The target is 8-oxo-dGTP diphosphatase from Amorphus.

Target sequence: MNQPLPRVGVSIACWNGPQVLVVERAKPPFDGIWSLPGGSVEPGETTRAAALRELHEETAVTAEISGLVDVLDVLRHDEAGVLQVHFVLAVFAGRFVSGTLAAGDDARRAMWIDPARLSDLPTTDRLAELVEKSRTLLG

Starting nanobody (VHH) sequence: EVQLVESGGGLVQTGDSLRLSCAASGSVKSTDIMAWFRQAPGKQRELVARVLGANHTSYADFAKVRFTISRDTAKQTVYLQMSSLRPEDTAVYYCAVITESRDYWGQGTQVTVSS

Backbone model:
Amino acid sequence: MNQPLPRVGVSIACWNGPQVLVVERAKPPFDGIWSLPGGSVEPGETTRAAALRELHEETAVTAEISGLVDVLDVLRHDEAGVLQVHFVLAVFAGRFVSGTLAAGDDARRAMWIDPARLSDLPTTDRLAELVEKSRTLLG
Amino acid sequence: EVQLVESGGGLVQTGDSLRLSCAASGSVKSTDIMAWFRQAPGKQRELVARVLGANHTSYADFAKVRFTISRDTAKQTVYLQMSSLRPEDTAVYYCAVITESRDYWGQGTQVTVSS
Repeated sequence: MNQPLPRVGVSIACWNGPQVLVVERAKPPFDGIWSLPGGSVEPGETTRAAALRELHEETAVTAEISGLVDVLDVLRHDEAGVLQVHFVLAVFAGRFVSGTLAAGDDARRAMWIDPARLSDLPTTDRLAELVEKSRTLLG
Repeated sequence: EVQLVESGGGLVQTGDSLRLSCAASGSVKSTDIMAWFRQAPGKQRELVARVLGANHTSYADFAKVRFTISRDTAKQTVYLQMSSLRPEDTAVYYCAVITESRDYWGQGTQVTVSS
């Protein structure tokens, strides 16, 4: 009956040399889980512009887009199987341009990390896979 | 399709200790959160403690000193060790598995702490 409309989200795997930028979620229930910086696309905004804006808002970093990694469906259902959340998430790869890393409003922490160390962190399910795919898009 | 079975609840006295267990059937990933919630009569369900992976724990303020959550990843089982129990800890305690797509809940186990 009351089903959410699909919404468009974005995220970006931003690379600085051999390291990729990850952020720790600040809000329950997934506070403490690491993921790519990202968020919602605003009205009138392209997906690429949204990815770069969210990156800057969350981490103070400026980057340039290298390519599209994947498009994910994020679906969350309640106990009765009723759809509660529906996002279409465009995941980009990019390279660091400028900025001094600082965690923003929606992130508890941000860091540059060697991908080999991702297994040491509690991460979203597909973080390591997406990071690996993004590396192939760095021209 | 995760099913959760809690055990270990019961009637105890103020100051006692009690250990709750919750075994998950089905597939629970290391990135899924295992958690304990509680609900006292007439109150909303509230988080007690949660664990990410093997040892990334977080606690509600009332639980920080007296309760310990732990997880056996191989058995897909989460435990809540409760000590120095008080009458205000009386509640139904629920096990939960929180995933990116949905939350799974057990039926709950009653803990009653008498004066």

Every structure and binding effect described here is computed, not measured.

The first variant carries L52Y in the binder's CDR2, with residues numbered sequentially along each chain. By the model's reckoning, it is a far stronger binder than the starting design. The original leucine rests against target I33 and P122. Tyrosine keeps both contacts and also reaches target G32, while binder R50 gains a hydrogen bond to the backbone of target P29.

Glycine leaves its backbone exposed and proline offers a nonpolar ring, so both are good partners for a flat aromatic side chain. The gain plausibly comes from covering this patch more fully, perhaps helped by the new hydrogen bond. L52Y is carried forward as the current lead.

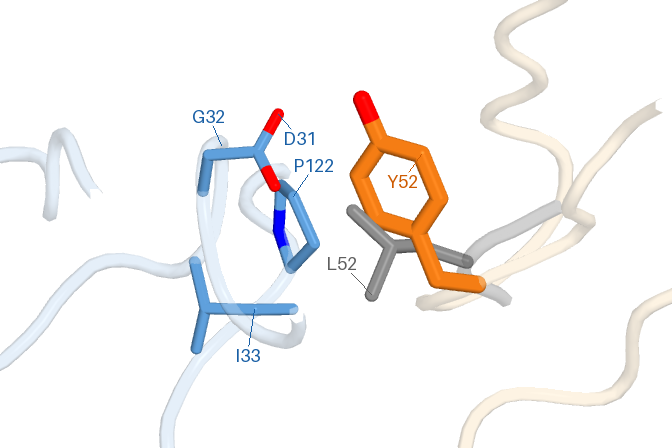
The L52Y edit beside target D31, G32, I33 and P122, with the old side chain in gray, the new one in orange and target residues in blue. The close-ups each come from a single predicted structure, whose polar contacts are dashed; the discussion ignores those that don't recur across predictions.

The next variant adds A54P, also in CDR2, and is predicted to bind more tightly than the current lead. Alanine has no consistent contact with the target, whereas proline lies against target D120, L121 and P122, where a helix gives way to a loop. In CDR3, binder E100 also settles against target D125.

Proline adds nonpolar surface and restricts its own backbone, so it may both fill space and hold CDR2 in a useful shape. The current lead becomes L52Y+A54P.

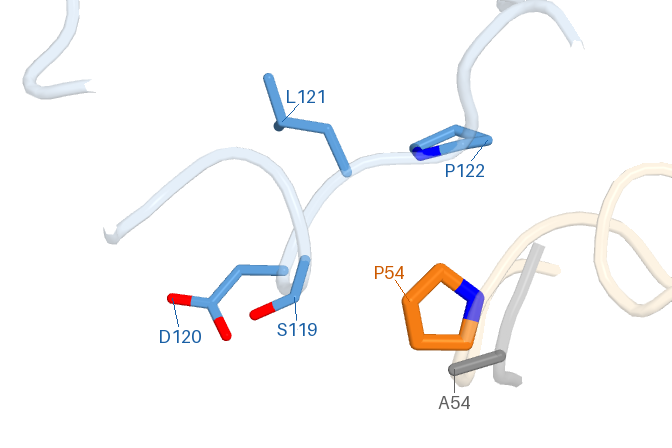
The A54P edit with target S119, D120, L121 and P122.

The Y52S variant is compared with the current lead, and its predicted binding is judged worse. Where the CDR2 tyrosine covers target G32, I33 and P122, serine only grazes the latter two. Elsewhere, binder I33 meets target I33, and binder H56 forms a hydrogen bond to the backbone of target D120, but these additions apparently do not make up for the missing ring. A hydroxyl on a short side chain seems a poor substitute for tyrosine's broad surface, and Y52 stays.

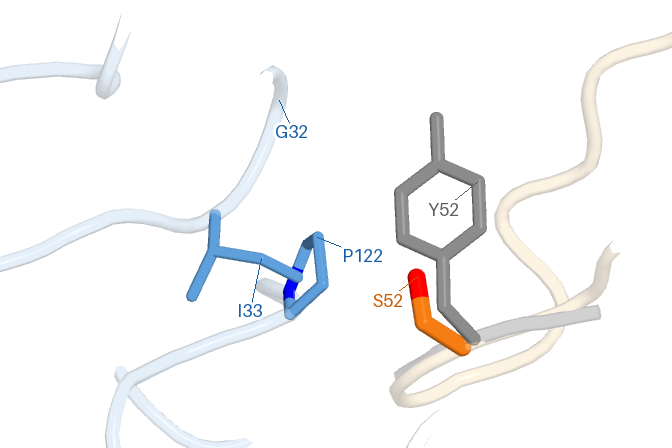
The Y52S edit with target G32, I33 and P122.

Benchmarked against the current lead, the G53S variant ranks far lower for predicted binding. This CDR2 glycine only brushes target P122, and serine makes similarly faint contact with target L121 and P122. Binder H56 gains a hydrogen bond to the backbone of target D120, while binder Y52 loses its contact with target G32.

These modest changes do not fully explain so large a drop. Glycine can adopt backbone angles that are costly for other residues, and it may be needed here to position its neighbors. The edit is discarded, a reminder that a residue with little direct contact is not necessarily free to change.

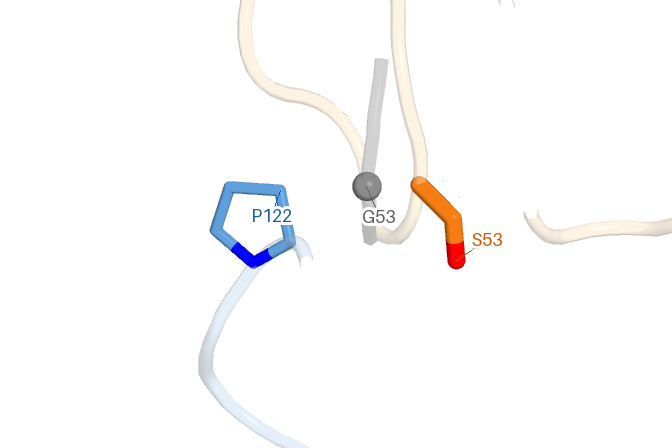
The G53S edit beside target P122.

After R50Y, another CDR2 edit, the computed affinity for the target is far lower than that of the current lead. Arginine forms a salt bridge with target D31 and hydrogen bonds to the backbone of target P29 and D31. With tyrosine, the binder cannot be placed reliably, so the new contacts are unknown.

Arginine's positive, hydrogen-donating tip suits a loop that presents both an acid and backbone carbonyls. A neutral tyrosine cannot reproduce that network, which probably accounts for the loss. R50 is retained.

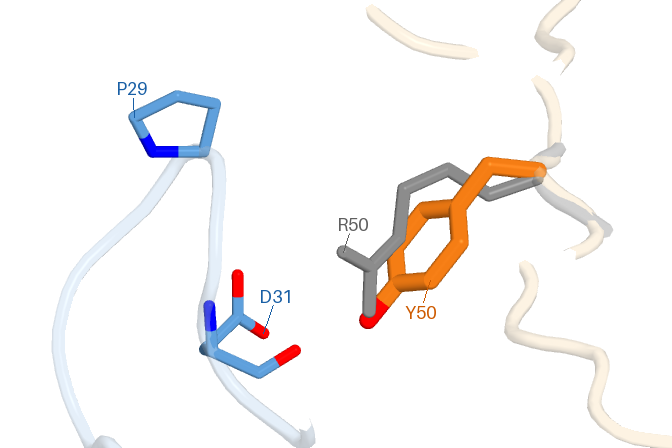
The R50Y variant laid onto the earlier design's pose, with target P29 and D31.

Following E100G in CDR3, modelled binding is greatly reduced relative to the current lead. The glutamate lies against target D125 and hydrogen bonds to its backbone. The glycine variant yields no trustworthy arrangement of the complex, so any explanation rests on what is removed.

Glycine has no side chain to pack with, and it may also make CDR3 more mobile. An acid next to a target acid can look like a liability, yet this one appears to make useful contacts. The current lead keeps E100.

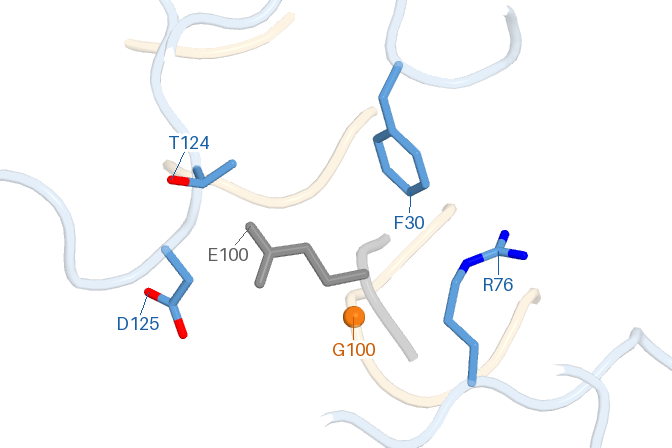
The E100G edit with target F30, R76, T124 and D125.

By the model's estimate, the H56D variant is a far weaker binder than the current lead. The CDR2 histidine sits against target P122, the same proline that binder Y52 and P54 touch. With aspartate, the predicted complex is too uncertain for its contacts to be read.

The edit removes a ring and brings negative charge to a region that includes target D120. Lost packing and repulsion are both reasonable suspects, though this variant cannot separate them. H56 remains.

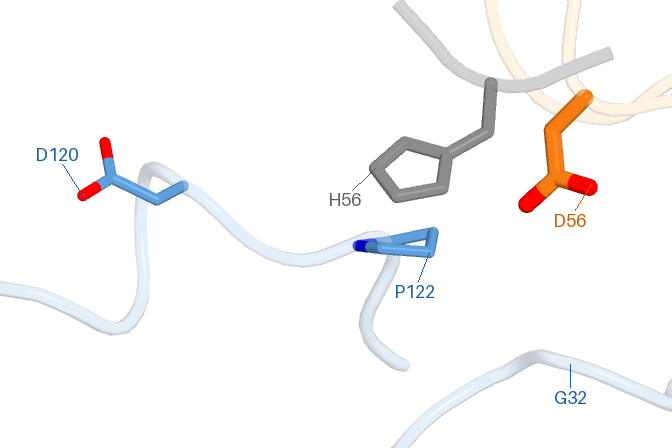
The H56D edit with target G32, D120 and P122.

With Y52Q, the binder is expected to hold the target much more loosely than the current lead does. Glutamine keeps the contact with target P122 and adds a hydrogen bond to the backbone of target T123, but gives up target G32 and I33. The losses spread: binder P54 no longer rests on target D120 and L121, and binder E100 stops packing against target D125.

A new hydrogen bond often brings little net benefit, because both partners must first give up bonds to water. Here it seems a poor trade for the lost packing, and the edit is dropped.

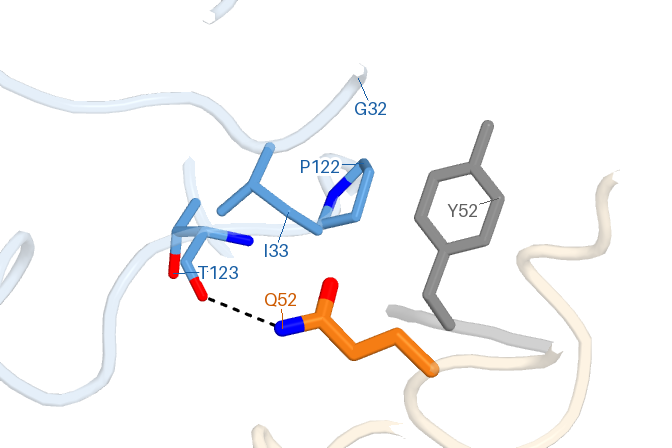
The Y52Q edit with target G32, I33, P122 and T123.

When the CDR3 variant S101L is assessed against the current lead, its predicted binding is much worse. Serine and leucine both make the same backbone-to-backbone hydrogen bond with H77, in a strand of the target, so the contacts do not explain the result. A bulkier, nonpolar side chain might disturb the loop's preferred shape or sit unfavorably in water, but that is conjecture. S101 is kept.

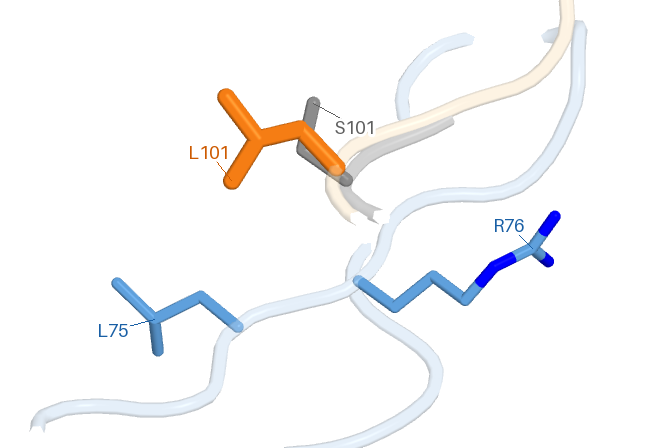
The S101L edit with target L75 and R76.

Set against the current lead, the Y52N variant ranks lower for computed binding. Asparagine still touches target I33 and P122 and forms a hydrogen bond to the backbone of target D31, but it lacks tyrosine's contact with target G32. Binder R50 loses its own bond to that D31 backbone, and binder P54 loses target D120 and L121. In return, binder H56 bonds to the backbone of target D120 and meets target L121, and binder I33 contacts target I33.

Much of this merely passes contacts from one binder residue to another. Like leucine, serine and glutamine, asparagine does not cover target G32, which supports the idea that the ring's breadth matters. Y52 stays in place.

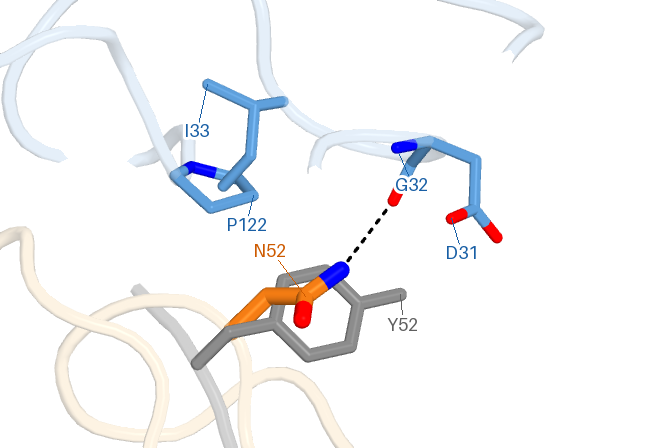
The Y52N edit with target D31, G32, I33 and P122.

After P54I in CDR2, predicted affinity is lower than for the current lead. Proline fits against target D120, L121 and P122, whereas isoleucine only skims target S119. Neither the smaller alanine nor the larger isoleucine reproduces that fit, which suggests that proline's compact ring and constrained backbone count for more than hydrophobicity alone. The current lead retains P54.

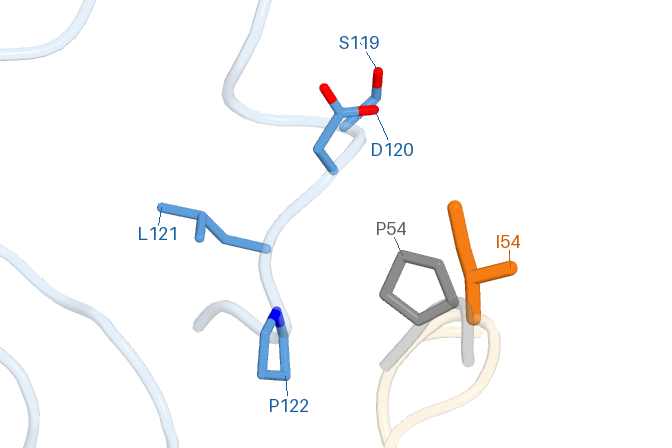
The P54I edit with target S119, D120, L121 and P122.

Following E100D in CDR3, computed binding is reduced compared with the current lead. Glutamate's packing against target D125 and its hydrogen bond to that residue's backbone both disappear, leaving the aspartate's negative charge close to that of D125.

The edit looks conservative, since it shortens the side chain by just one methylene group. That extra length probably lets glutamate reach the backbone while keeping the two charges tolerably apart. The edit is not carried forward.

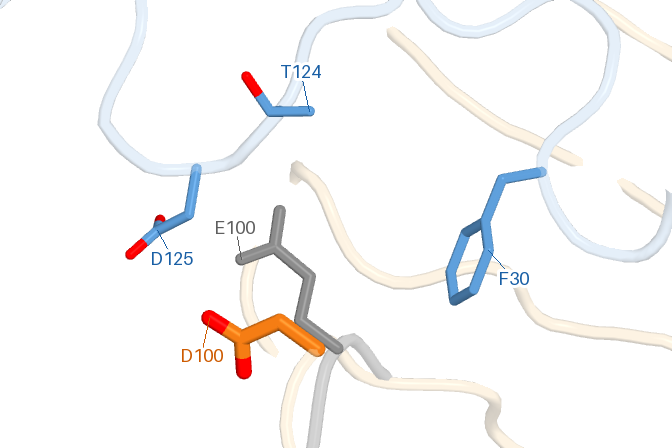
The E100D edit with target F30, T124 and D125.

The model rates the E100H variant a weaker binder than the current lead. Histidine makes a hydrogen bond through its backbone to target R76, but has neither of glutamate's contacts with target D125. Removing the negative charge is therefore not enough to help. Taken with the glycine and aspartate variants, this suggests that the position depends on glutamate's particular reach and hydrogen bonding, and E100 stays.

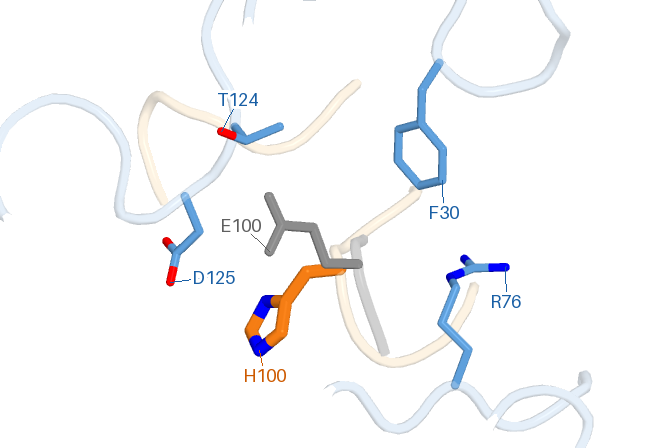
The E100H edit with target F30, R76, T124 and D125.

The S101Y variant is predicted to bind more loosely than the current lead. The main-chain hydrogen bond between this CDR3 position and target H77 persists, and the ring finds no new partner. As with leucine, the contacts offer no explanation. Both larger residues add bulk without adding contact, so a small side chain may simply suit the loop, although size cannot be the whole story when tyrosine costs less than leucine. S101 remains.

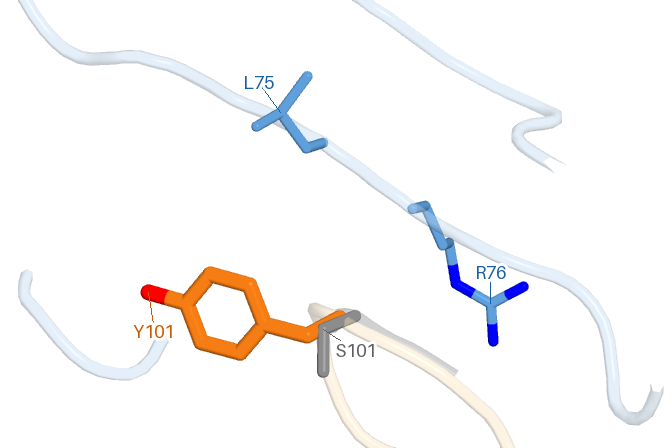
The S101Y edit with target L75 and R76.

Weighed against the current lead, the CDR3 variant R102Q is judged worse in modelled binding. Arginine lies against target H77, while glutamine makes only glancing contact with target H77 and D78. Arginine's long chain and flat guanidinium group can pack well against a histidine ring, and the shorter glutamine probably offers too little surface to do the same. The edit is set aside.

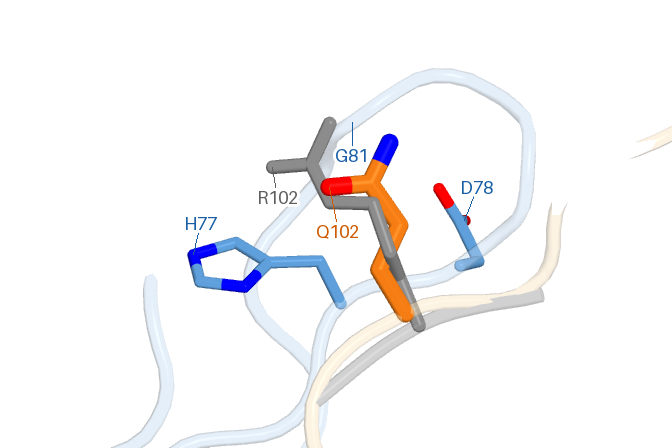
The R102Q edit with target H77, D78 and G81.

The best design overall is L52Y+A54P. It is predicted to bind far better than the starting nanobody, and its interface is modelled with confidence.

Final sequence: EVQLVESGGGLVQTGDSLRLSCAASGSVKSTDIMAWFRQAPGKQRELVARVYGPNHTSYADFAKVRFTISRDTAKQTVYLQMSSLRPEDTAVYYCAVITESRDYWGQGTQVTVSS

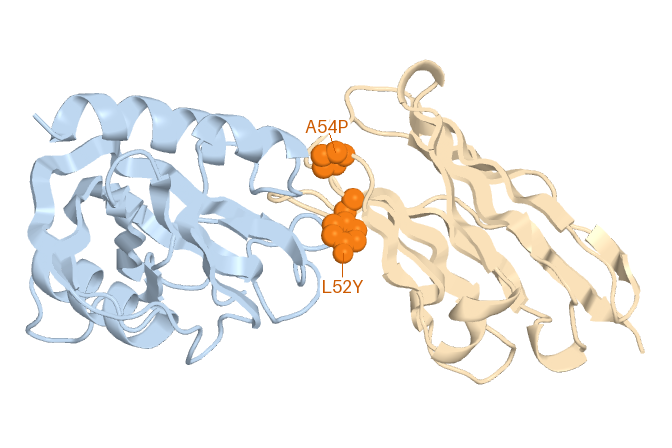
The whole final complex, with the target in pale blue, the binder in pale orange and the side chains changed by L52Y+A54P as orange spheres.

Against this target, the predictions favor a CDR2 that gathers rings around target P122. That means a broad aromatic at binder position 52, where tyrosine also covers target G32 and I33, proline at 54 against target D120 through P122, and histidine at 56. They also favor glycine at binder position 53, possibly for loop shape, and arginine at 50 to pair with target D31 and bond to the backbone of that loop.

In CDR3, the predictions favor glutamate at 100 to reach the backbone of target D125, serine at 101, whose main chain pairs with target H77, and arginine at 102 to lie against the same histidine. Other modelled contacts are untested by any edit, so their importance is less certain. Binder K29 and T31 engage target D125, binder I33 and I98 provide nonpolar cover for target F30, binder T99 and D103 hold target R76, and framework W105 of the binder rests on target E79.

The predictions argue against smaller polar residues at binder position 52, tyrosine in place of the charge at 50, isoleucine at 54, an acid at 56, added bulk at 53 or 101, and shorter side chains at 100 or 102. Overall, they favor extending close packing while preserving the existing polar contacts, over trading that packing for a new hydrogen bond.